# A minibinder against a bacterial nucleotidyltransferase domain

Target, a bacterial nucleotidyltransferase domain-containing protein: MLDKWARLDRVLQVLRLDLNVRAIAIVGSHARGEARPDSDVDLVILCIEPQALLQAREWIFVAGETSHISREEYGQLVSLRAHYESGFEVEFGIASVSWAGLPVDPGSASVARNGMKVIYDPDDILHSMLESIERK

Starting binder, 72 residues: NILYFSKLMKLIAKLLQEYPGKANEEIEELTYEKVDELAKEVNEEEEEENAEPSSEEYKRKVVDVIMKLLSQ

Computed backbone of the complex, before any changes:
Amino acid sequence: MLDKWARLDRVLQVLRLDLNVRAIAIVGSHARGEARPDSDVDLVILCIEPQALLQAREWIFVAGETSHISREEYGQLVSLRAHYESGFEVEFGIASVSWAGLPVDPGSASVARNGMKVIYDPDDILHSMLESIERK
Amino acid sequence: NILYFSKLMKLIAKLLQEYPGKANEEIEELTYEKVDELAKEVNEEEEEENAEPSSEEYKRKVVDVIMKLLSQ
Repeated sequence: MLDKWARLDRVLQVLRLDLNVRAIAIVGSHARGEARPDSDVDLVILCIEPQALLQAREWIFVAGETSHISREEYGQLVSLRAHYESGFEVEFGIASVSWAGLPVDPGSASVARNGMKVIYDPDDILHSMLESIERK
Repeated sequence: NILYFSKLMKLIAKLLQEYPGKANEEIEELTYEKVDELAKEVNEEEEEENAEPSSEEYKRKVVDVIMKLLSQ
């Protein structure tokens, strides 16, 4: 049986195969090192066309079966919150690459300043955003 | 390019269902054949996007991920 991090890693490996996916980061309490064992995992996933990923939900199930998936919108970011049968929760925050575009949107800067661990960033989109924020 | 990932996910889901725990050479060869077929299908529809899904490096990455998933 896989633990929650191994299950999440399965999804992250698959997402990195999607040419539409240009960056992935962990945000929130896990990125700050403040997470409890039962804390949700919060992700930001940047896409060329986020609707493609939102419509193709099969990648969510690579981490396991879900009891529920809920959708919320936060400005430029759409959150898919997956409630896995194993008992862990992941919030997949999906947005266009413009979410991290320069000059940095105040909402995006707030998320990044509250903790961001860059996992996948082949085009340096997230690193460029973080550098811009730190220069201030 | 966008439809490629949707088709890839359906292939992955099918392979995980049919071959759970079966990360051997025979399944790896089958997996490569399926990934190659998908890349050719996409290649026939447009030329510019053909470069990445049809590249041997990319196809190997896809196969390696699938084999890792099957081994878990």

At the outset, binder helix 1 laid F5, L8 and M9 against a surface including target V14, L17, E58 and W59. Helix 3 and the neighbouring loops ran from target L19, past L17 and Q13, to R10. All structures and binding changes here were computed, not measured. Mutations always refer to the binder, and each variant was built on the best design so far and compared with it.

## The binder's helices and the patch around target R10

With N1V and L69W, the binder may well have bound far less avidly. Position 1 only grazed target L19, before and after. In helix 3, L69 had rested against target R10 and V62, its backbone hydrogen-bonded to R10. Tryptophan added contact with target Q13 and V14, but that backbone bond went, and binder L8, V65 and Q72 lost contacts. The large ring may have displaced its neighbours, though its effect was not isolated.

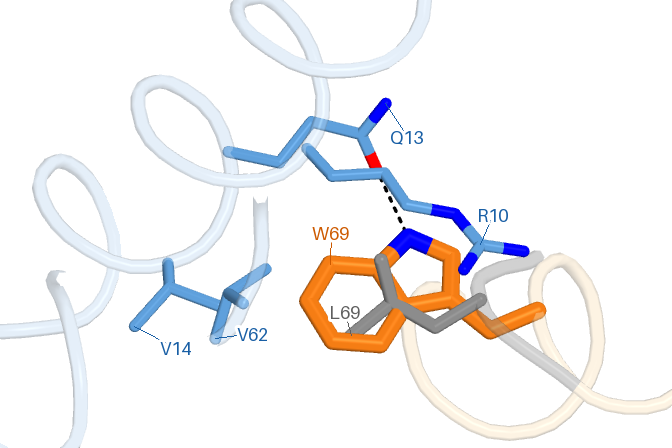
L69W beside target R10, Q13, V14 and V62, with the old side chain gray, the new one orange and target residues blue. These views use one predicted model apiece and draw its polar contacts as dashes; the text follows the consensus of the predictions, so the two can differ.

The predicted grip of the K10Y and L69Y variant loosened sharply. K10, in helix 1, had only brushed target E58, whereas L69 had held target R10. No reliable placement emerged for the variant, so the contacts could not explain the loss.

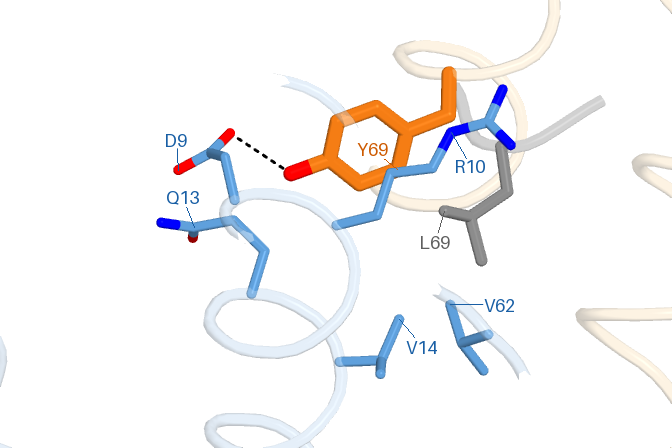
L69Y near target D9, R10, Q13, V14 and V62.

On this prediction, K10N with Q72L would have made binding much weaker. Asparagine gave up the faint contact with target E58. The terminal Q72 had touched target L2 and hydrogen-bonded to target R10; leucine, whose side chain cannot form such bonds, merely skimmed R10. Binder L69 also lost its backbone bond to that arginine.

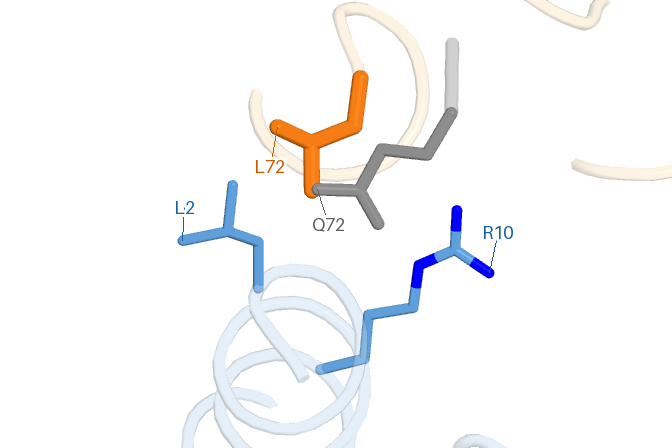
Q72L beside target L2 and R10.

Against the best design so far, the T31V variant roughly tied on predicted affinity and was not kept. Neither residue at this helix 2 position engaged the target, so removing the hydroxyl apparently mattered little.

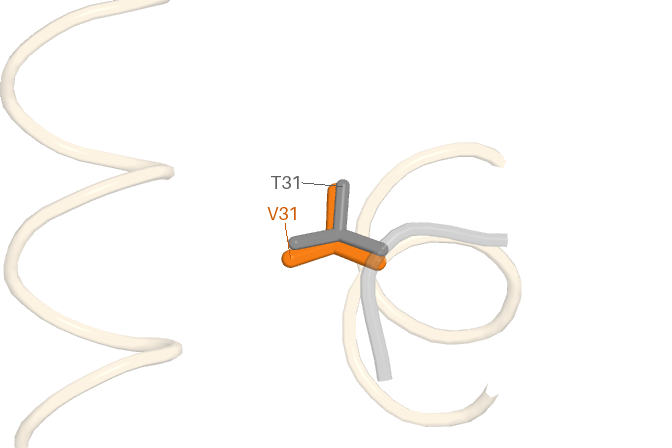
T31V, with no target residue close enough to draw.

With Q72R in place, the binder was predicted to underperform the best design so far by a wide margin. The hydrogen bonds from binder positions 69 and 72 to target R10 vanished, and binder L8 and M9 lost contacts too. Charge repulsion from R10 may have contributed, but leucine had lost the same bonds, suggesting that glutamine's neutral amide was what suited this spot.

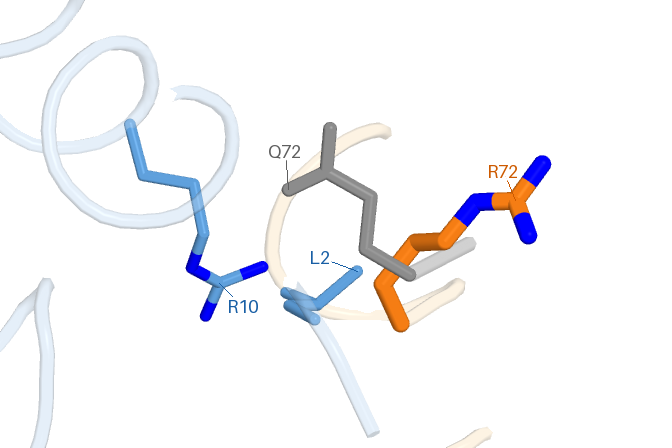
Q72R beside target L2 and R10.

The variant combining M9W and Q72V behaved in the model as a badly compromised binder. M9 had touched target V14, E58 and W59. Tryptophan left E58 and reached target L15, L53 and D18, while binder F5 lost target V14 and W59, as though crowded out. Valine also gave up the hydrogen bond to target R10, so either mutation could have been responsible.

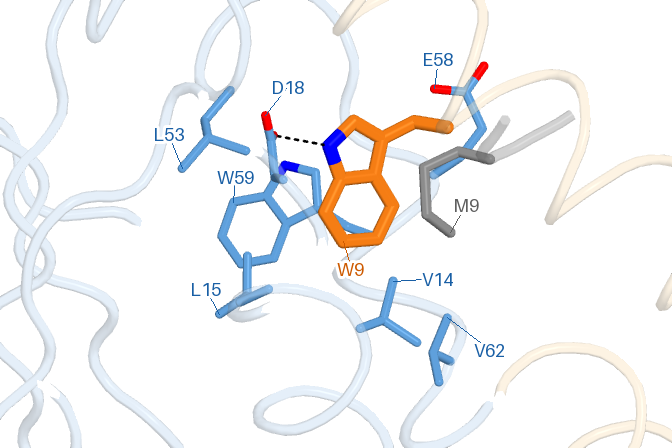
M9W among target V14, L15, D18, L53, E58, W59 and V62.

With K68Q and L69K, the binder may well have bound far less avidly. K68 had lightly touched target Q13, and the new lysine at 69 put a positive charge where leucine had met target R10. That was plausibly unfavorable, but the complex was modelled too uncertainly to show a cause. The starting sequence remained the best design so far.

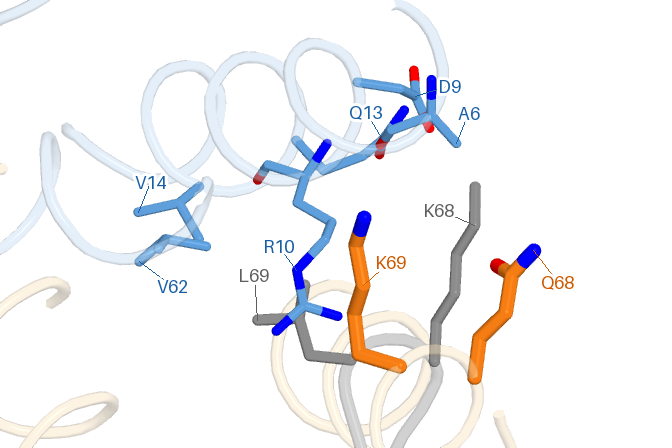
L69K and K68Q, overlaid on the earlier design's pose, near target D9, R10, Q13, V14 and V62.

## Helix 1 and the surface around target W59

The predicted grip of the A13L variant tightened. Alanine had made no lasting contact, whereas leucine reached target E58, F61 and V62, probably covering hydrophobic surface that a methyl group could not. Binder K10 also settled against target E58, while Q72 lost some packing with target R10. A13L was carried forward.

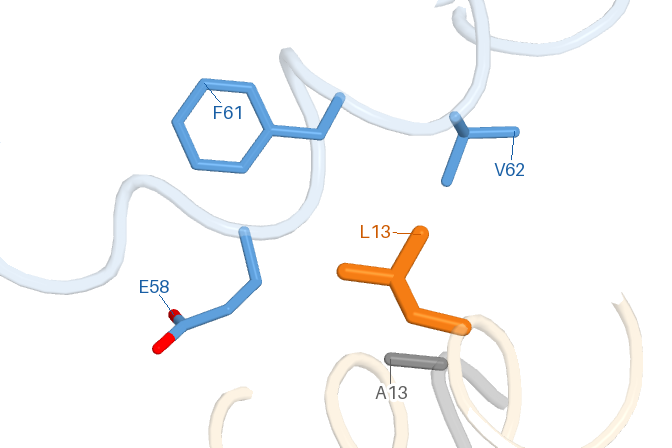
A13L beside target E58, F61 and V62.

On this prediction, M9V would have made binding stronger. Valine kept methionine's contacts with target E58 and W59 and released target V14, which binder I12 took up; binder L69 lost target V62. A compact side chain seemed to let helix 1 sit better, consistent with the crowding suspected for tryptophan. M9V joined A13L in the best design so far.

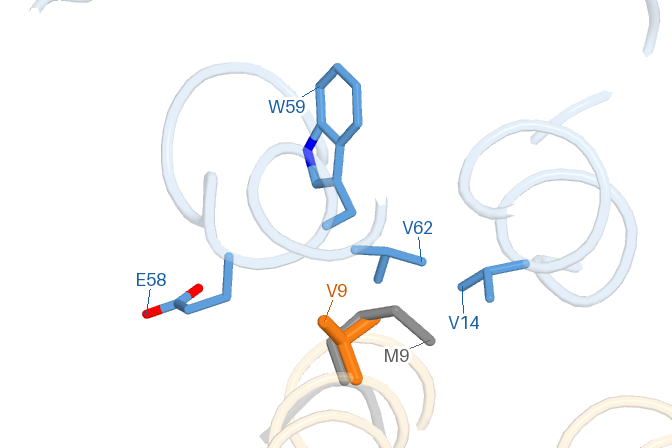
M9V beside target V14, E58, W59 and V62.

Against the best design so far, the F5Y variant lost heavily on predicted affinity. F5 had by now nestled among target V14, L15, L17, D18, L53 and W59; tyrosine retained only D18. A hydroxyl is costly to bury without a hydrogen-bond partner, and it probably kept the ring out of this largely hydrophobic pocket.

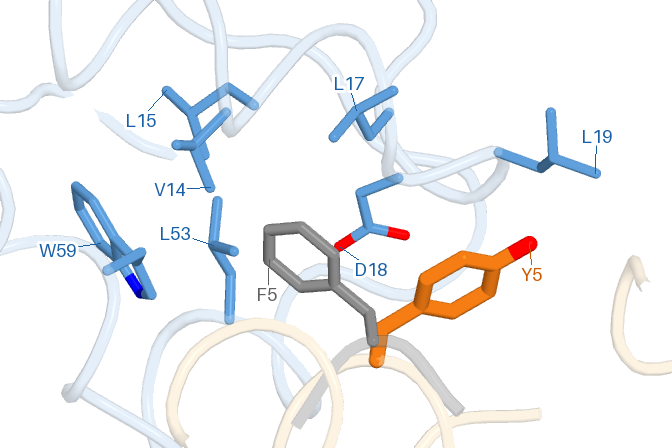
F5Y with target V14, L15, L17, D18, L19, L53 and W59.

## The flanks at target R10, A56 and L19, and the surrounding scaffold

With L16Y in place, the binder was predicted to underperform the best design so far. In helix 1, leucine had only grazed target R10, while tyrosine lay against it and formed a hydrogen bond. Binder K10 gained a salt bridge with target E58, and binder I2 lost target A52. These mostly favorable-looking changes did not explain the decline.

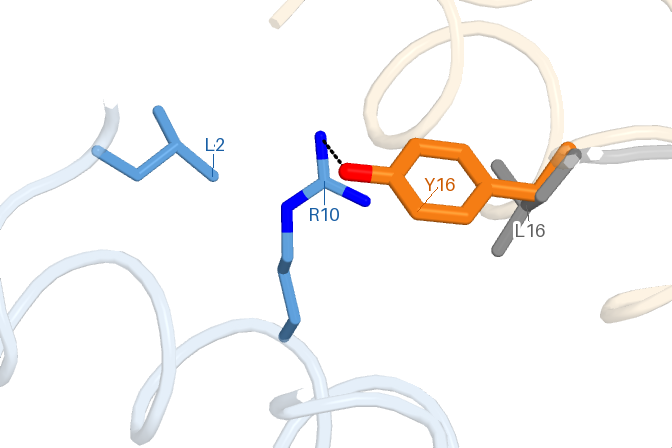
L16Y near target L2 and R10.

Variant P20G behaved in the model as roughly equivalent to the best design so far and was not retained. Neither rigid proline nor flexible glycine at this loop position made a persistent contact with the target.

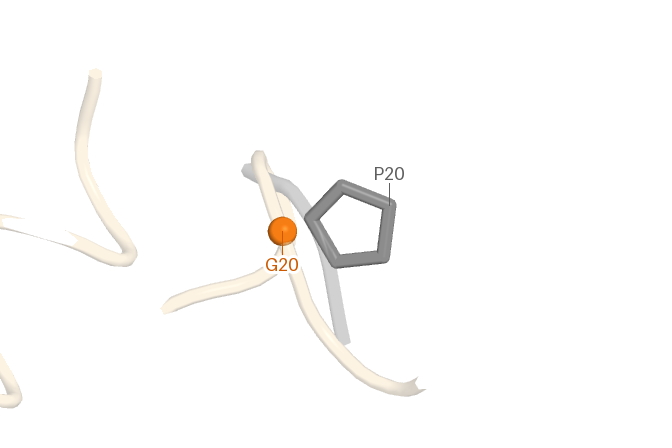
P20G, with no target residue within drawing range.

With I27T and K68N, the binder may well have bound far less avidly. Position 27, in helix 2, stayed clear of the target. K68 had brushed target D9 and Q13; asparagine hydrogen-bonded to Q13, but binder L69 and Q72 lost their bonds to target R10, and binder K10 left target E58. The new bond may have shifted helix 3, or threonine may have unsettled the fold.

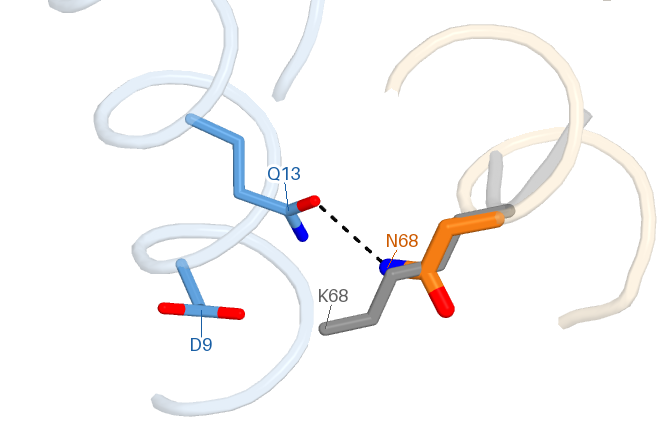
K68N beside target D9 and Q13.

The predicted grip of the E49D variant neither tightened nor loosened appreciably, and it was set aside. The mutation shortened a loop side chain and kept its charge, without engaging the target before or after.

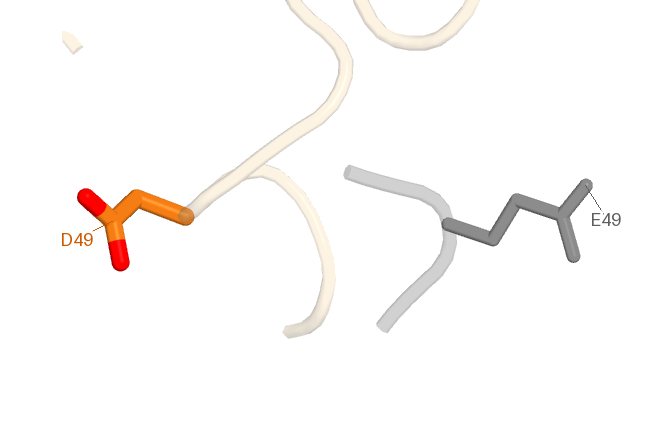
E49D, with the old binder overlaid on the new pose and no target residue near enough to draw.

On this prediction, S6P with P53I would have made binding stronger. Serine had skimmed target A56 and E58, whereas proline sat against A56; its ring can be accommodated near the start of a helix, as here. Isoleucine touched target L19 more lightly than P53 had, and binder K10 lost target E58. The A56 contact offered a possible explanation, but neither mutation was tested alone. Both were carried forward.

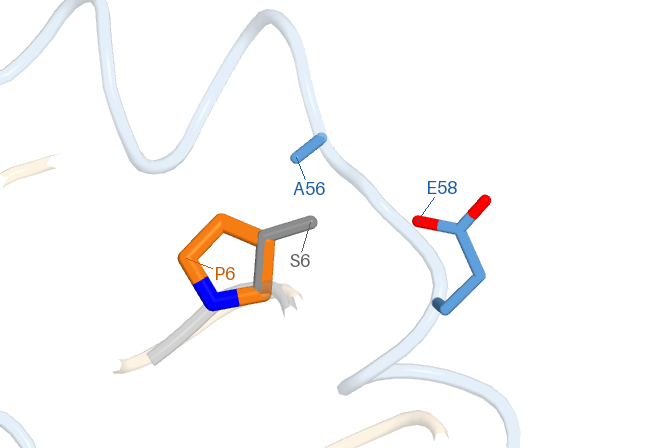
S6P beside target A56 and E58.

Against the best design so far, the L16E and K61R variant about tied on predicted affinity and was not adopted. Glutamate turned a glancing contact with target R10 into a salt bridge, while arginine in helix 3 largely lost lysine's contact with target L17. The effects may have cancelled, or both may have been small.

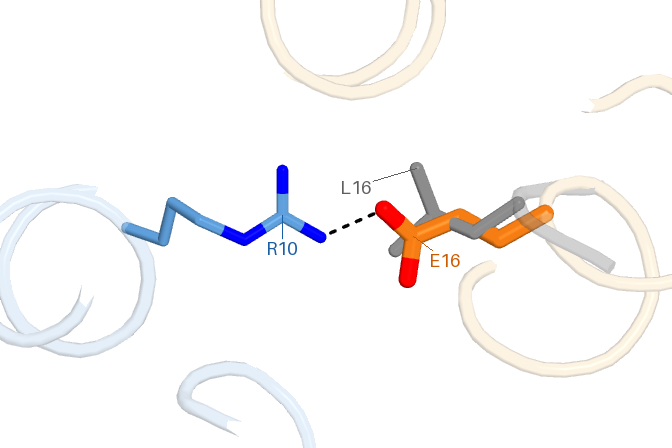
L16E beside target R10.

With R60Q in place, the binder was predicted to match the best design so far, which stayed unchanged. This helix 3 position had no stable target contact with either residue, and its charge seemed dispensable.

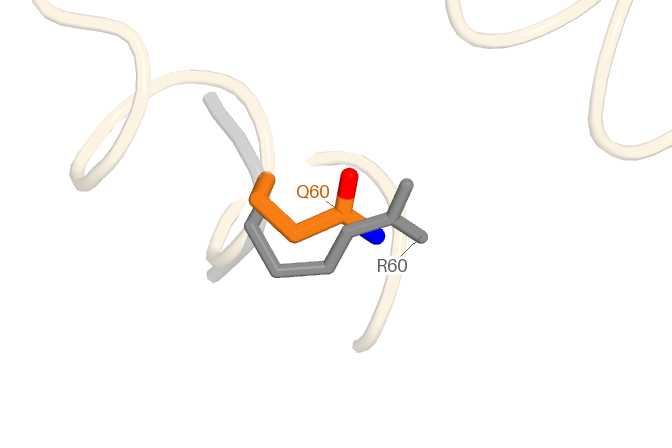
R60Q, with no target residue close enough to show.

The variant combining N1S and I27T behaved in the model as a severely compromised binder. Serine newly brushed target L19 and binder K10 regained target E58, but binder E52 and Y58 both lost their packing against L19. Position 27 again stayed off the target. Since both I27T variants fared badly, a disturbed fold was plausible, though unproven.

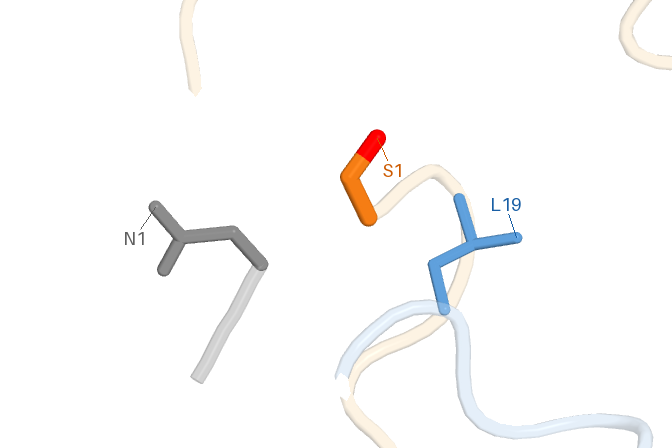
N1S beside target L19.

## The assembled interface

The best design overall carried S6P, M9V, A13L and P53I. It was predicted to bind far better than the start, with a confidently modelled interface.

Final binder: NILYFPKLVKLILKLLQEYPGKANEEIEELTYEKVDELAKEVNEEEEEENAEISSEEYKRKVVDVIMKLLSQ

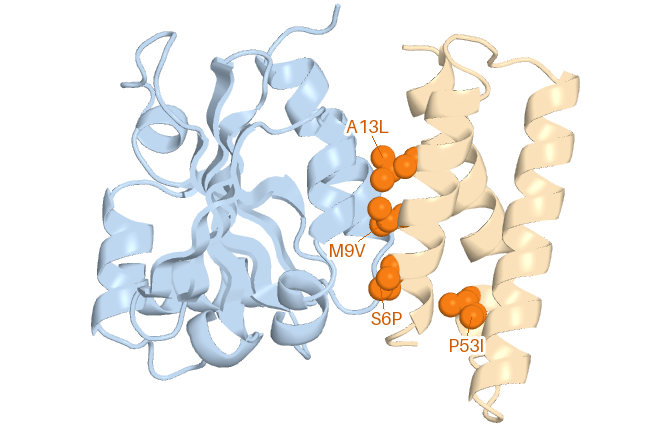
The final complex, with the target pale blue, the binder pale orange and side chains that differ from the start as orange spheres.

The predictions favored a closely fitted hydrophobic face on binder helix 1: phenylalanine at 5 in the pocket by target V14 and W59, compact valine at 9, and leucine at 13 reaching target F61 and V62. Proline at 6, against target A56, was favored together with isoleucine at 53. Binder L8, K61, V62 and V65 covered target L17, while binder Y58 hydrogen-bonded to its backbone and joined binder E52 against target L19. At the other end, the predictions favored keeping binder L69 and Q72, both hydrogen-bonded to target R10, with binder K68 forming a salt bridge to target D9.

They argued against a hydroxyl on the ring at binder position 5, tyrosine at 16 and replacing Q72. Less certainly, because other mutations came along, they disfavored tryptophan at 9, aromatic or positive side chains at 69, and threonine at 27. An added hydrogen bond or salt bridge did not in itself ensure better predicted binding; the gains came in variants that improved nonpolar contact along helix 1 while preserving the hydrogen bonds to target R10.